The starting design was a 69-residue helical minibinder directed at an Asp23/Gls24 family envelope stress response protein from Actinomadura.

Starting design: MSALELLAMIFKLALDPSGISKKELKKLLKKAEKEAEKEEEKDKELKEAFKAAMKLLKKRYKKYEKENS

Target: MTARLTSDHGTTEIDDRVIVAIACRAAAETPGIGGVHGRFPGHRRGEGRPRGWTAAEGDLVSPRVRISVDYPASVREVTRRARTRIRDQVRALTGLRVGPVDIEVAALAQGRRSS

A model of the two together, with the target as the first chain:
Amino acid sequence: MTARLTSDHGTTEIDDRVIVAIACRAAAETPGIGGVHGRFPGHRRGEGRPRGWTAAEGDLVSPRVRISVDYPASVREVTRRARTRIRDQVRALTGLRVGPVDIEVAALAQGRRSS
Amino acid sequence: MSALELLAMIFKLALDPSGISKKELKKLLKKAEKEAEKEEEKDKELKEAFKAAMKLLKKRYKKYEKENS
Repeated sequence: MTARLTSDHGTTEIDDRVIVAIACRAAAETPGIGGVHGRFPGHRRGEGRPRGWTAAEGDLVSPRVRISVDYPASVREVTRRARTRIRDQVRALTGLRVGPVDIEVAALAQGRRSS
Repeated sequence: MSALELLAMIFKLALDPSGISKKELKKLLKKAEKEAEKEEEKDKELKEAFKAAMKLLKKRYKKYEKENS
């Protein structure tokens, strides 16, 4: 499904990739995030998850991102900040309504991220 | 200017292009294309997001020009 803005100007479809890119980068910029991570060993579909995804219905989107949290940061605090940042950035940048933001936490990083 | 700030500017202008000249539009699109290429190997979702946003902006600006010519 594709997000859609409907107004007096008509209907404009917003590619899910725009929403996912904003969500992932917003998460990556959140203090305490070690990284935003997708694909895992095996490069096979179904085994790896993309680093971000979103559900969309009408003008409502529900982003999902997969992160790691830098030790010793609090997973609870970091994920709370990430959700807030993602919601704010998606709303501000696209004008879409943002529903639940789902944070999937990978293993804790040791203060270094892969490039 | 960060990649997200640039993407946001492009998207906002695609929704309402009334504040930008054609010359400024071309400059912005060139900058966006450069940023998208920079992200190709690291973040293909962001690259595709730039491409989608640029396509939308071009389309909406064309409509805007017709309506205000």

All structures and binding outcomes described here were computed, not measured.

On the binder's first helix, Leu4 lay against target Ile22 and Arg25, while Ala8, Phe11 and Leu15 met target Leu93, Ile14 and Leu5, respectively. Glu39 on the second helix formed a salt bridge with target Arg25, and Asp43 in the following loop paired with target Arg25 and Arg51. On the third helix, Leu46, Ala49 and Ala52 touched target Ala21, Val18 and Asp15, respectively, Glu48 paired with target Arg17, and Arg60 hydrogen-bonded to target Thr12. Throughout, residues not marked as the target's belong to the binder.

In trial 1, Glu39Ser with Glu48Arg was expected to lower affinity relative to the starting design, which was retained. The variant could not be placed reliably. Both mutations removed carboxylates that had paired with target arginines, and Arg48 may also have been repelled by target Arg17.

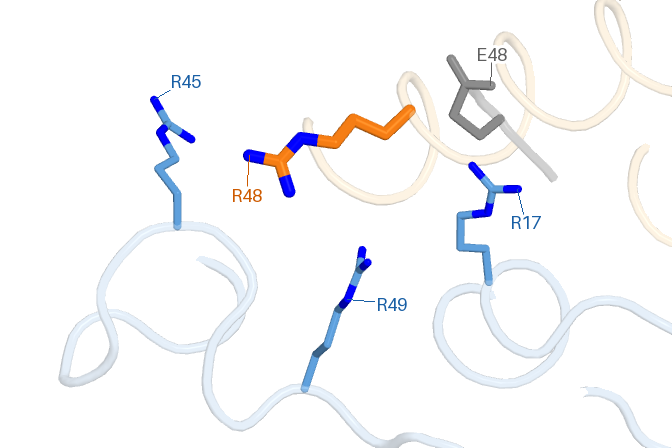
Glu48Arg near target Arg17, Arg45 and Arg49, with the old side chain gray, the new one orange and target residues blue. Only one of the repeated predictions is pictured each time, with dashes for its possible hydrogen bonds; the text counts only contacts that most of the models share.

In trial 2, prediction placed Leu46Met with Ala52Leu above the starting design, and both were carried forward. Met46 kept the contact with target Ala21 and reached target Arg25, while Leu52 extended from target Asp15 to target Arg17 and Val18. Leu7 also came against target Ile22. The longer nonpolar side chains probably covered more of the target helix.

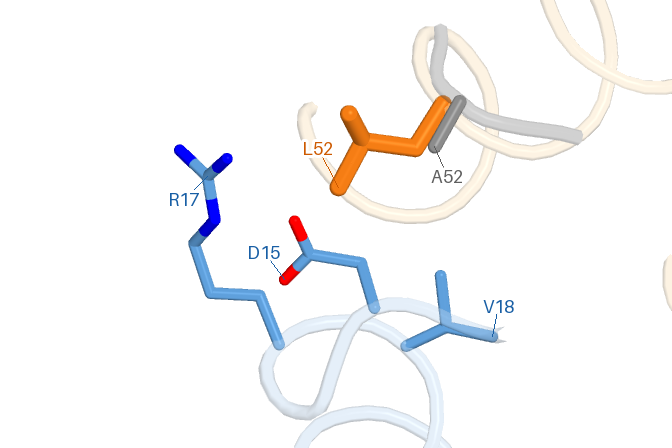
Ala52Leu beside target Asp15, Arg17 and Val18.

For Ala3Pro with Leu15Gln, in trial 3, the predicted binding outlook was about neutral, and neither was kept. Position 3 only grazed target Arg25 before and after. Gln15 still rested on target Leu5, though no longer on target Thr12, suggesting some tolerance for a long polar side chain there.

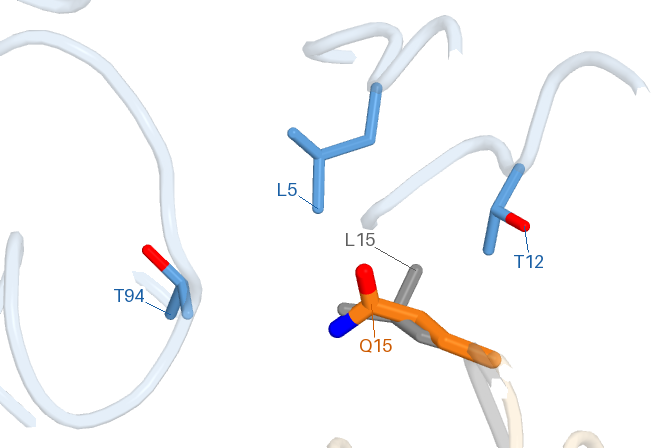
Leu15Gln with target Leu5, Thr12 and Thr94.

In trial 4, Leu4Phe with Glu39Asp made a poorer predicted binder than the best design so far and was discarded. No dependable pose emerged. An aromatic ring may have fitted badly where Leu4 had nestled among target Ile22, Arg25 and Leu93, or the shorter aspartate may have fallen short of target Arg25.

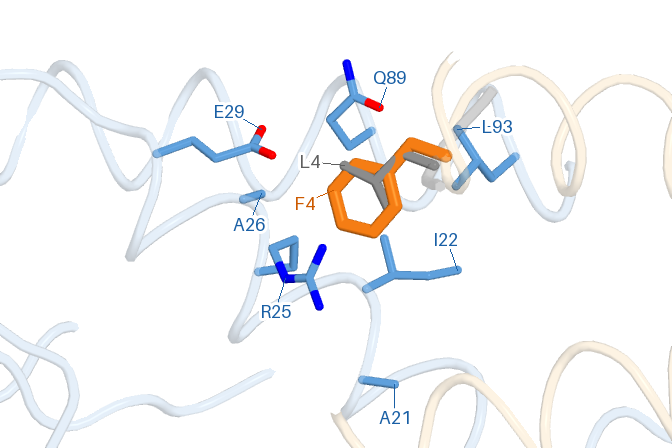
Leu4Phe among target residues including Ile22, Arg25, Gln89 and Leu93.

With Glu45Asp and Met46Ala, in trial 5, the binder was predicted to hold the target less firmly, and the pair was dropped. Its placement was uncertain. Glu45 had lain along target Arg51 in a salt bridge, and Met46 had covered target Ala21 and Arg25, so shortening either could have cost contact.

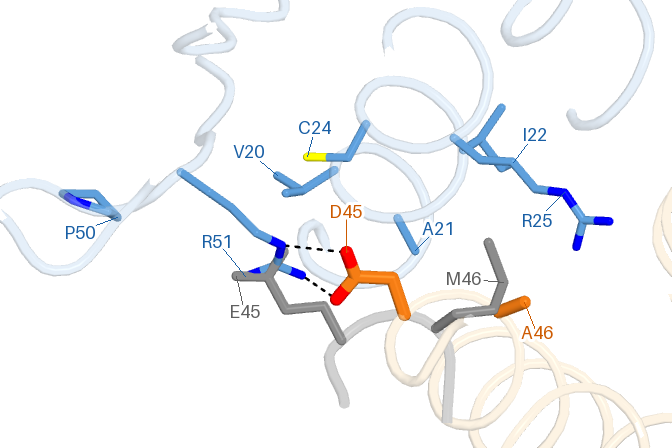
Glu45Asp and Met46Ala near target Ala21, Arg25 and Arg51.

Introduced in trial 6, Leu4Val and Phe11Lys greatly loosened predicted binding and were not kept. The complex could not be modelled with confidence. Phe11 had rested on target Ile14 and Val18, a nonpolar patch where a charged lysine would probably be costly to bury, and valine offered less reach at position 4.

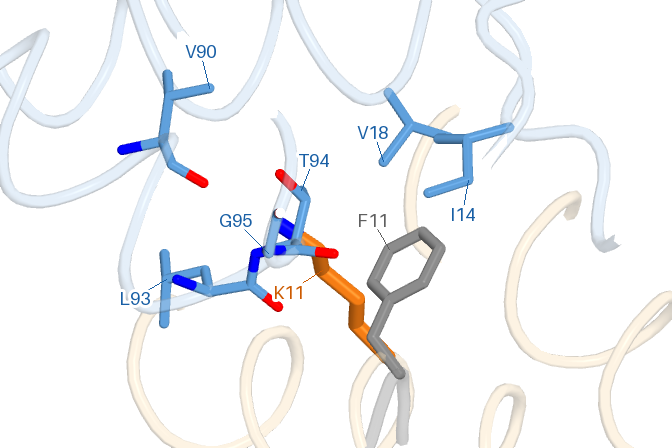
Phe11Lys, laid onto the earlier design's pose, near target Ile14, Val18 and Leu93.

In trial 7, Glu39Arg with Glu45Lys was expected to lower affinity sharply and was set aside. Although no reliable pose was obtained, both mutations put positive charges where glutamates had paired with target Arg25 and Arg51, plausibly turning attraction into repulsion.

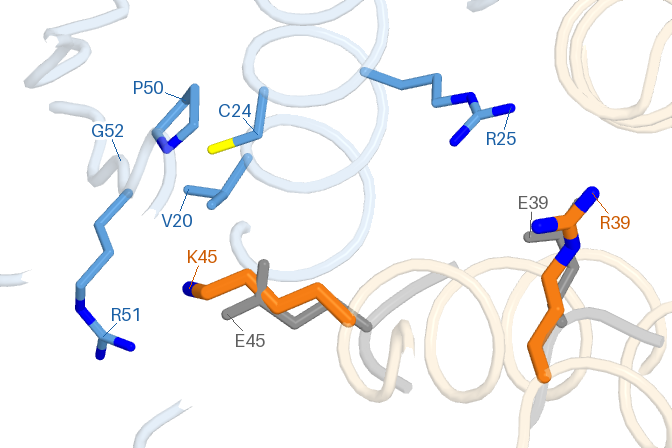
Glu45Lys and Glu39Arg near target Arg25 and Arg51.

In trial 8, prediction placed Leu15Gln with Met46Glu far below the best design so far, which remained that of trial 2. The binding mode was unresolved. Because Leu15Gln had been tolerated in trial 3, Met46Glu was the likelier cause. Despite the nearby target Arg25, a carboxylate may have been ill suited to covering target Ala21.

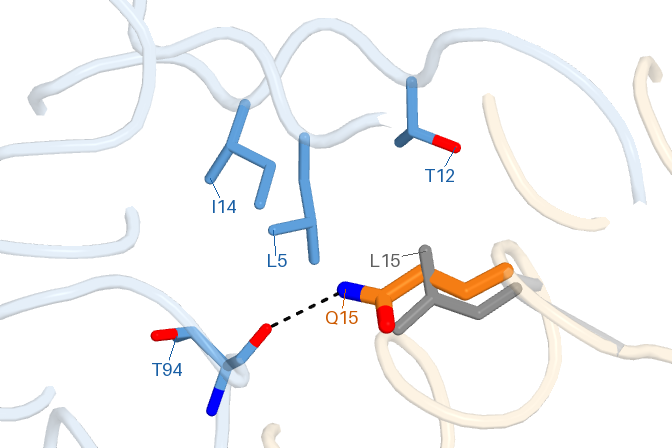
Leu15Gln with target Leu5, Thr12, Ile14 and Thr94.

For Leu4Met with Arg60Lys, in trial 9, the predicted outlook was strongly positive, and both were adopted. Flexible Met4 kept leucine's contacts with target Ile22, Arg25 and Leu93 and added target Gln89. Arg60 had by then only brushed target His9 and Thr12, whereas Lys60 hydrogen-bonded to both, reaching the histidine through its backbone. Asp16 also gained a hydrogen bond to target His9. Either site could have supplied the improvement.

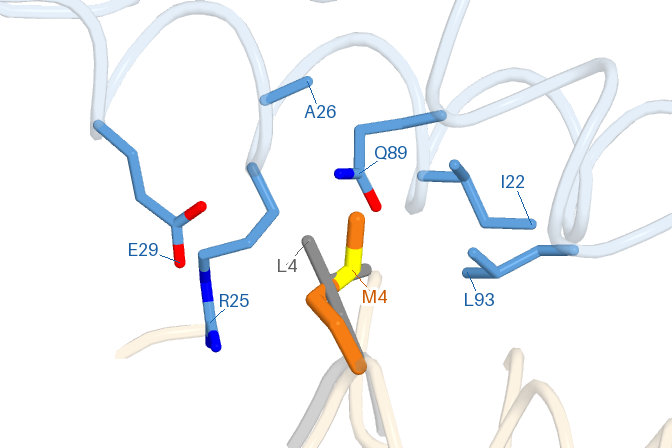
Leu4Met among target residues including Ile22, Arg25, Gln89 and Leu93.

In trial 10, Leu15Asn with Glu39Lys made a far poorer predicted binder than the best design so far and was rejected. Asn15 gave up target Leu5 but hydrogen-bonded to target Thr12 and, through its backbone, to target Ser7. Lys39 replaced the salt bridge to target Arg25 with a like charge, Met46 lost that arginine, and Asp43 lost target Arg51. Disruption around the arginines probably outweighed the new hydrogen bonds.

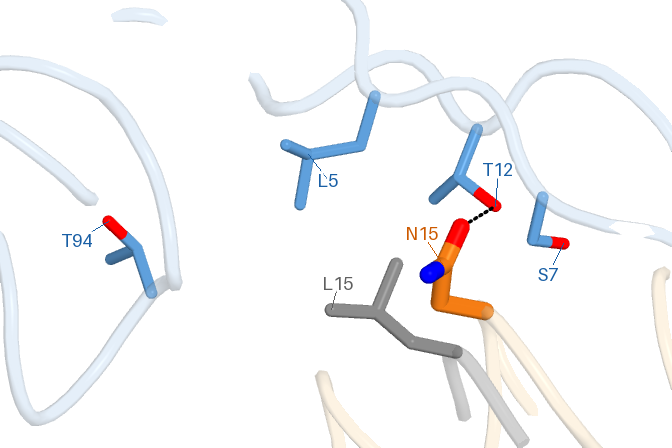
Leu15Asn with target Leu5, Ser7, Thr12 and Thr94.

With Ala8Gly and Asp16Asn, in trial 11, the binder was predicted to hold the target more firmly, and both were carried forward. Gly8 retained little of alanine's contact with target Leu93, and Asn16, in a loop, touched and hydrogen-bonded to target His9 as aspartate had. Met4 newly reached target Ala26, but the contacts did not clearly explain the gain.

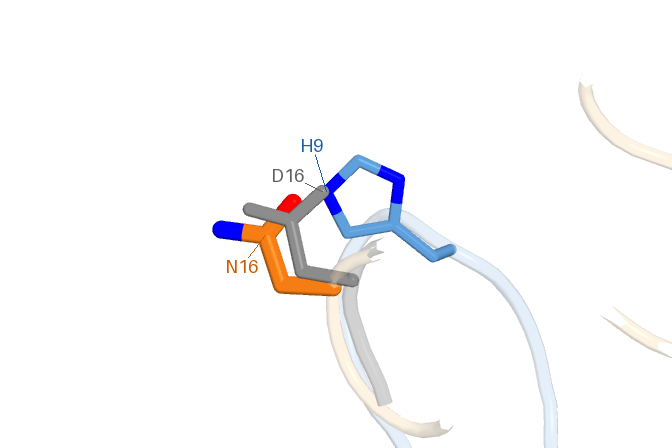
Asp16Asn beside target His9.

Introduced in trial 12, Leu52Tyr and Leu56Asp greatly loosened modelled binding and were discarded. Tyr52 stayed against target Asp15 and Val18 and hydrogen-bonded to the backbone of target Glu13, but it lost target Arg17, as did Glu48. Asp56 scarcely reached target Thr12, on which leucine had rested. The new hydrogen bond apparently could not repay the lost packing and salt bridge.

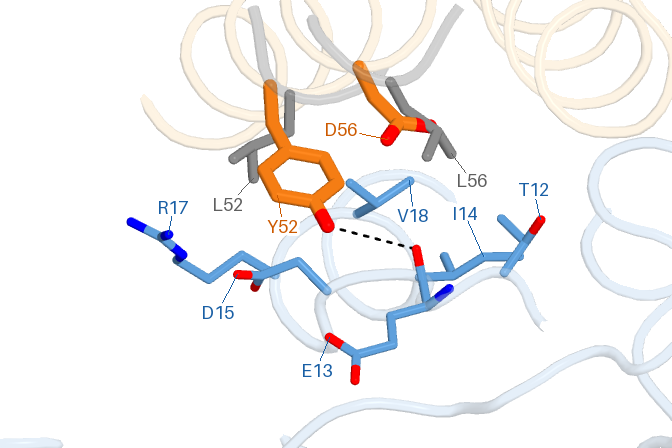
Leu52Tyr and Leu56Asp near target Thr12, Glu13, Asp15, Arg17 and Val18.

In trial 13, Asn16Lys with Glu39Val was expected to lower affinity substantially, and neither was kept. Neither new side chain made a lasting contact with the target. Losing both the hydrogen bond to target His9 and the salt bridge to target Arg25 probably outweighed a new contact between Glu45 and target Ala21.

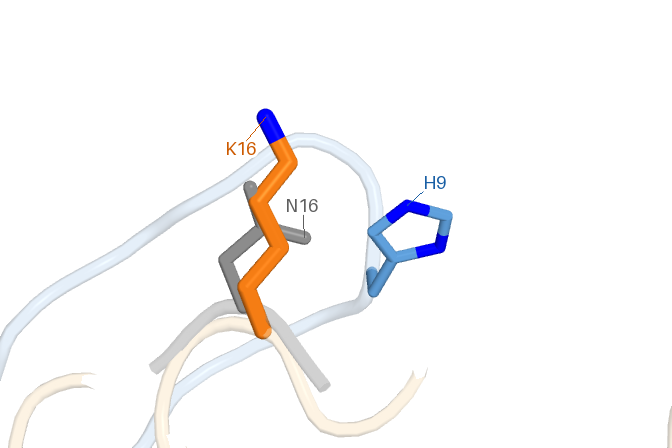
Asn16Lys with target His9.

In trial 14, prediction placed Glu39Ser with Met46Gln far below the best design so far, which stood. Ser39 lost hold of target Arg25. Gln46 hydrogen-bonded to that arginine but gave up methionine's packing, and Met4 lost target Ala26 and Gln89. A neutral hydrogen bond seemed a poor substitute for charge pairing and nonpolar cover.

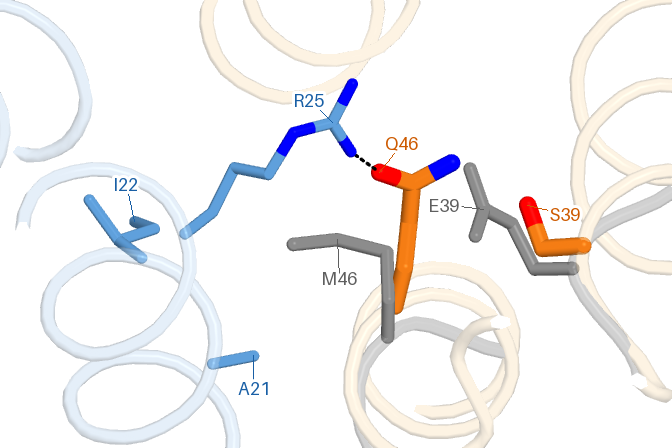
Met46Gln and Glu39Ser near target Ala21, Ile22 and Arg25.

For Phe11Leu with Lys44Pro, in trial 15, the predicted outlook was positive, and both were adopted. Leu11 kept target Val18 but lost target Ile14, and position 44 made no persistent contact before or after, so the contacts did not explain the gain. Proline may have suited the start of the third helix, but it was not tested alone.

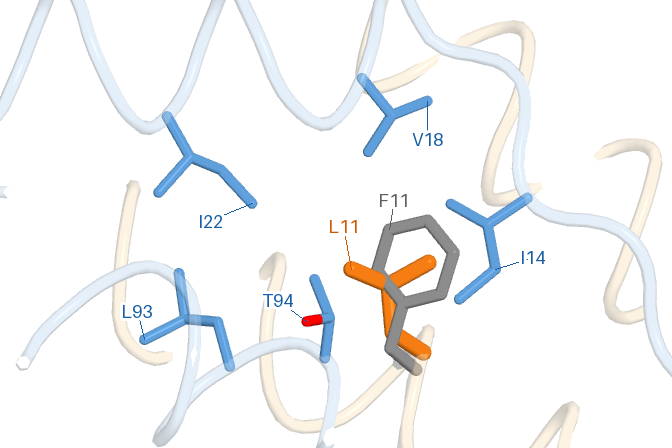
Phe11Leu among target residues including Ile14, Val18, Ile22 and Leu93.

In trial 16, Gly8Trp with Met46Ser made a far poorer predicted binder and was dropped. Trp8 lay against target Ala92 and Leu93, but Met4 lost target Ile22 and Leu93, and Leu7 lost target Ile22, as though the bulky ring had displaced the first helix. Ser46 hydrogen-bonded to target Arg25 without replacing methionine's packing.

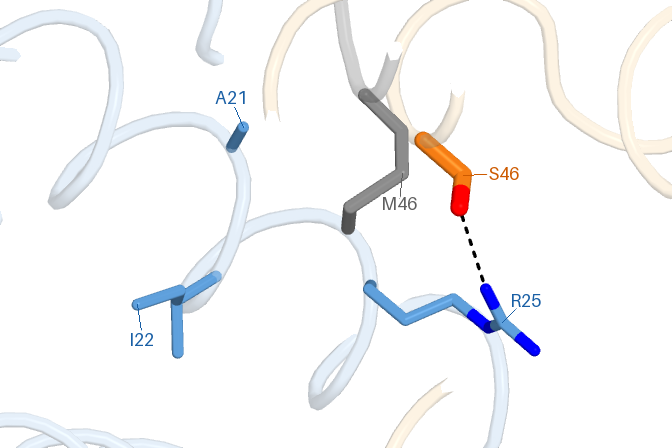
Met46Ser near target Ala21, Ile22 and Arg25.

The best design overall came from trial 15 and was predicted to bind far better than the start. It carried Leu4Met, Ala8Gly, Phe11Leu, Asp16Asn, Lys44Pro, Leu46Met, Ala52Leu and Arg60Lys.

Final design: MSAMELLGMILKLALNPSGISKKELKKLLKKAEKEAEKEEEKDPEMKEAFKLAMKLLKKKYKKYEKENS

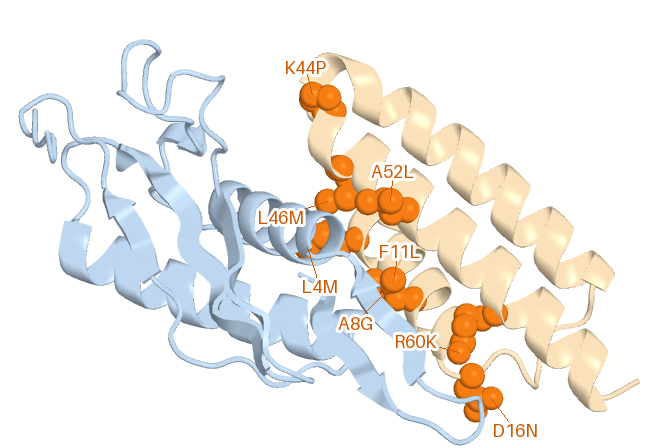
The final complex, with the target pale blue, the binder pale orange and side chains that differ from the start as orange spheres.

Because mutations came in pairs, preferences at single positions remained inferences. The predictions favored a nonpolar face over target Val18, Ala21, Ile22 and Leu93, with methionine at binder positions 4 and 46, leucine at 7, 11 and 52, and small residues at 8 and 49. Beside it, they favored acidic Glu39, Asp43, Glu45 and Glu48 facing target Arg25, Arg51 and Arg17. Around target Leu5, His9 and Thr12, they favored packing from Leu15 and Leu56, with hydrogen bonds from Asn16 and Lys60.

The predictions disfavored every variant that replaced Glu39, even with aspartate, and every one with a small, polar or charged residue at 46. They also argued against positive charges facing the target arginines, lysine at 11 or 16, aspartate at 56, and aromatic rings at 4, 8 or 52. New hydrogen bonds did not rescue predicted binding when packing or salt bridges were lost.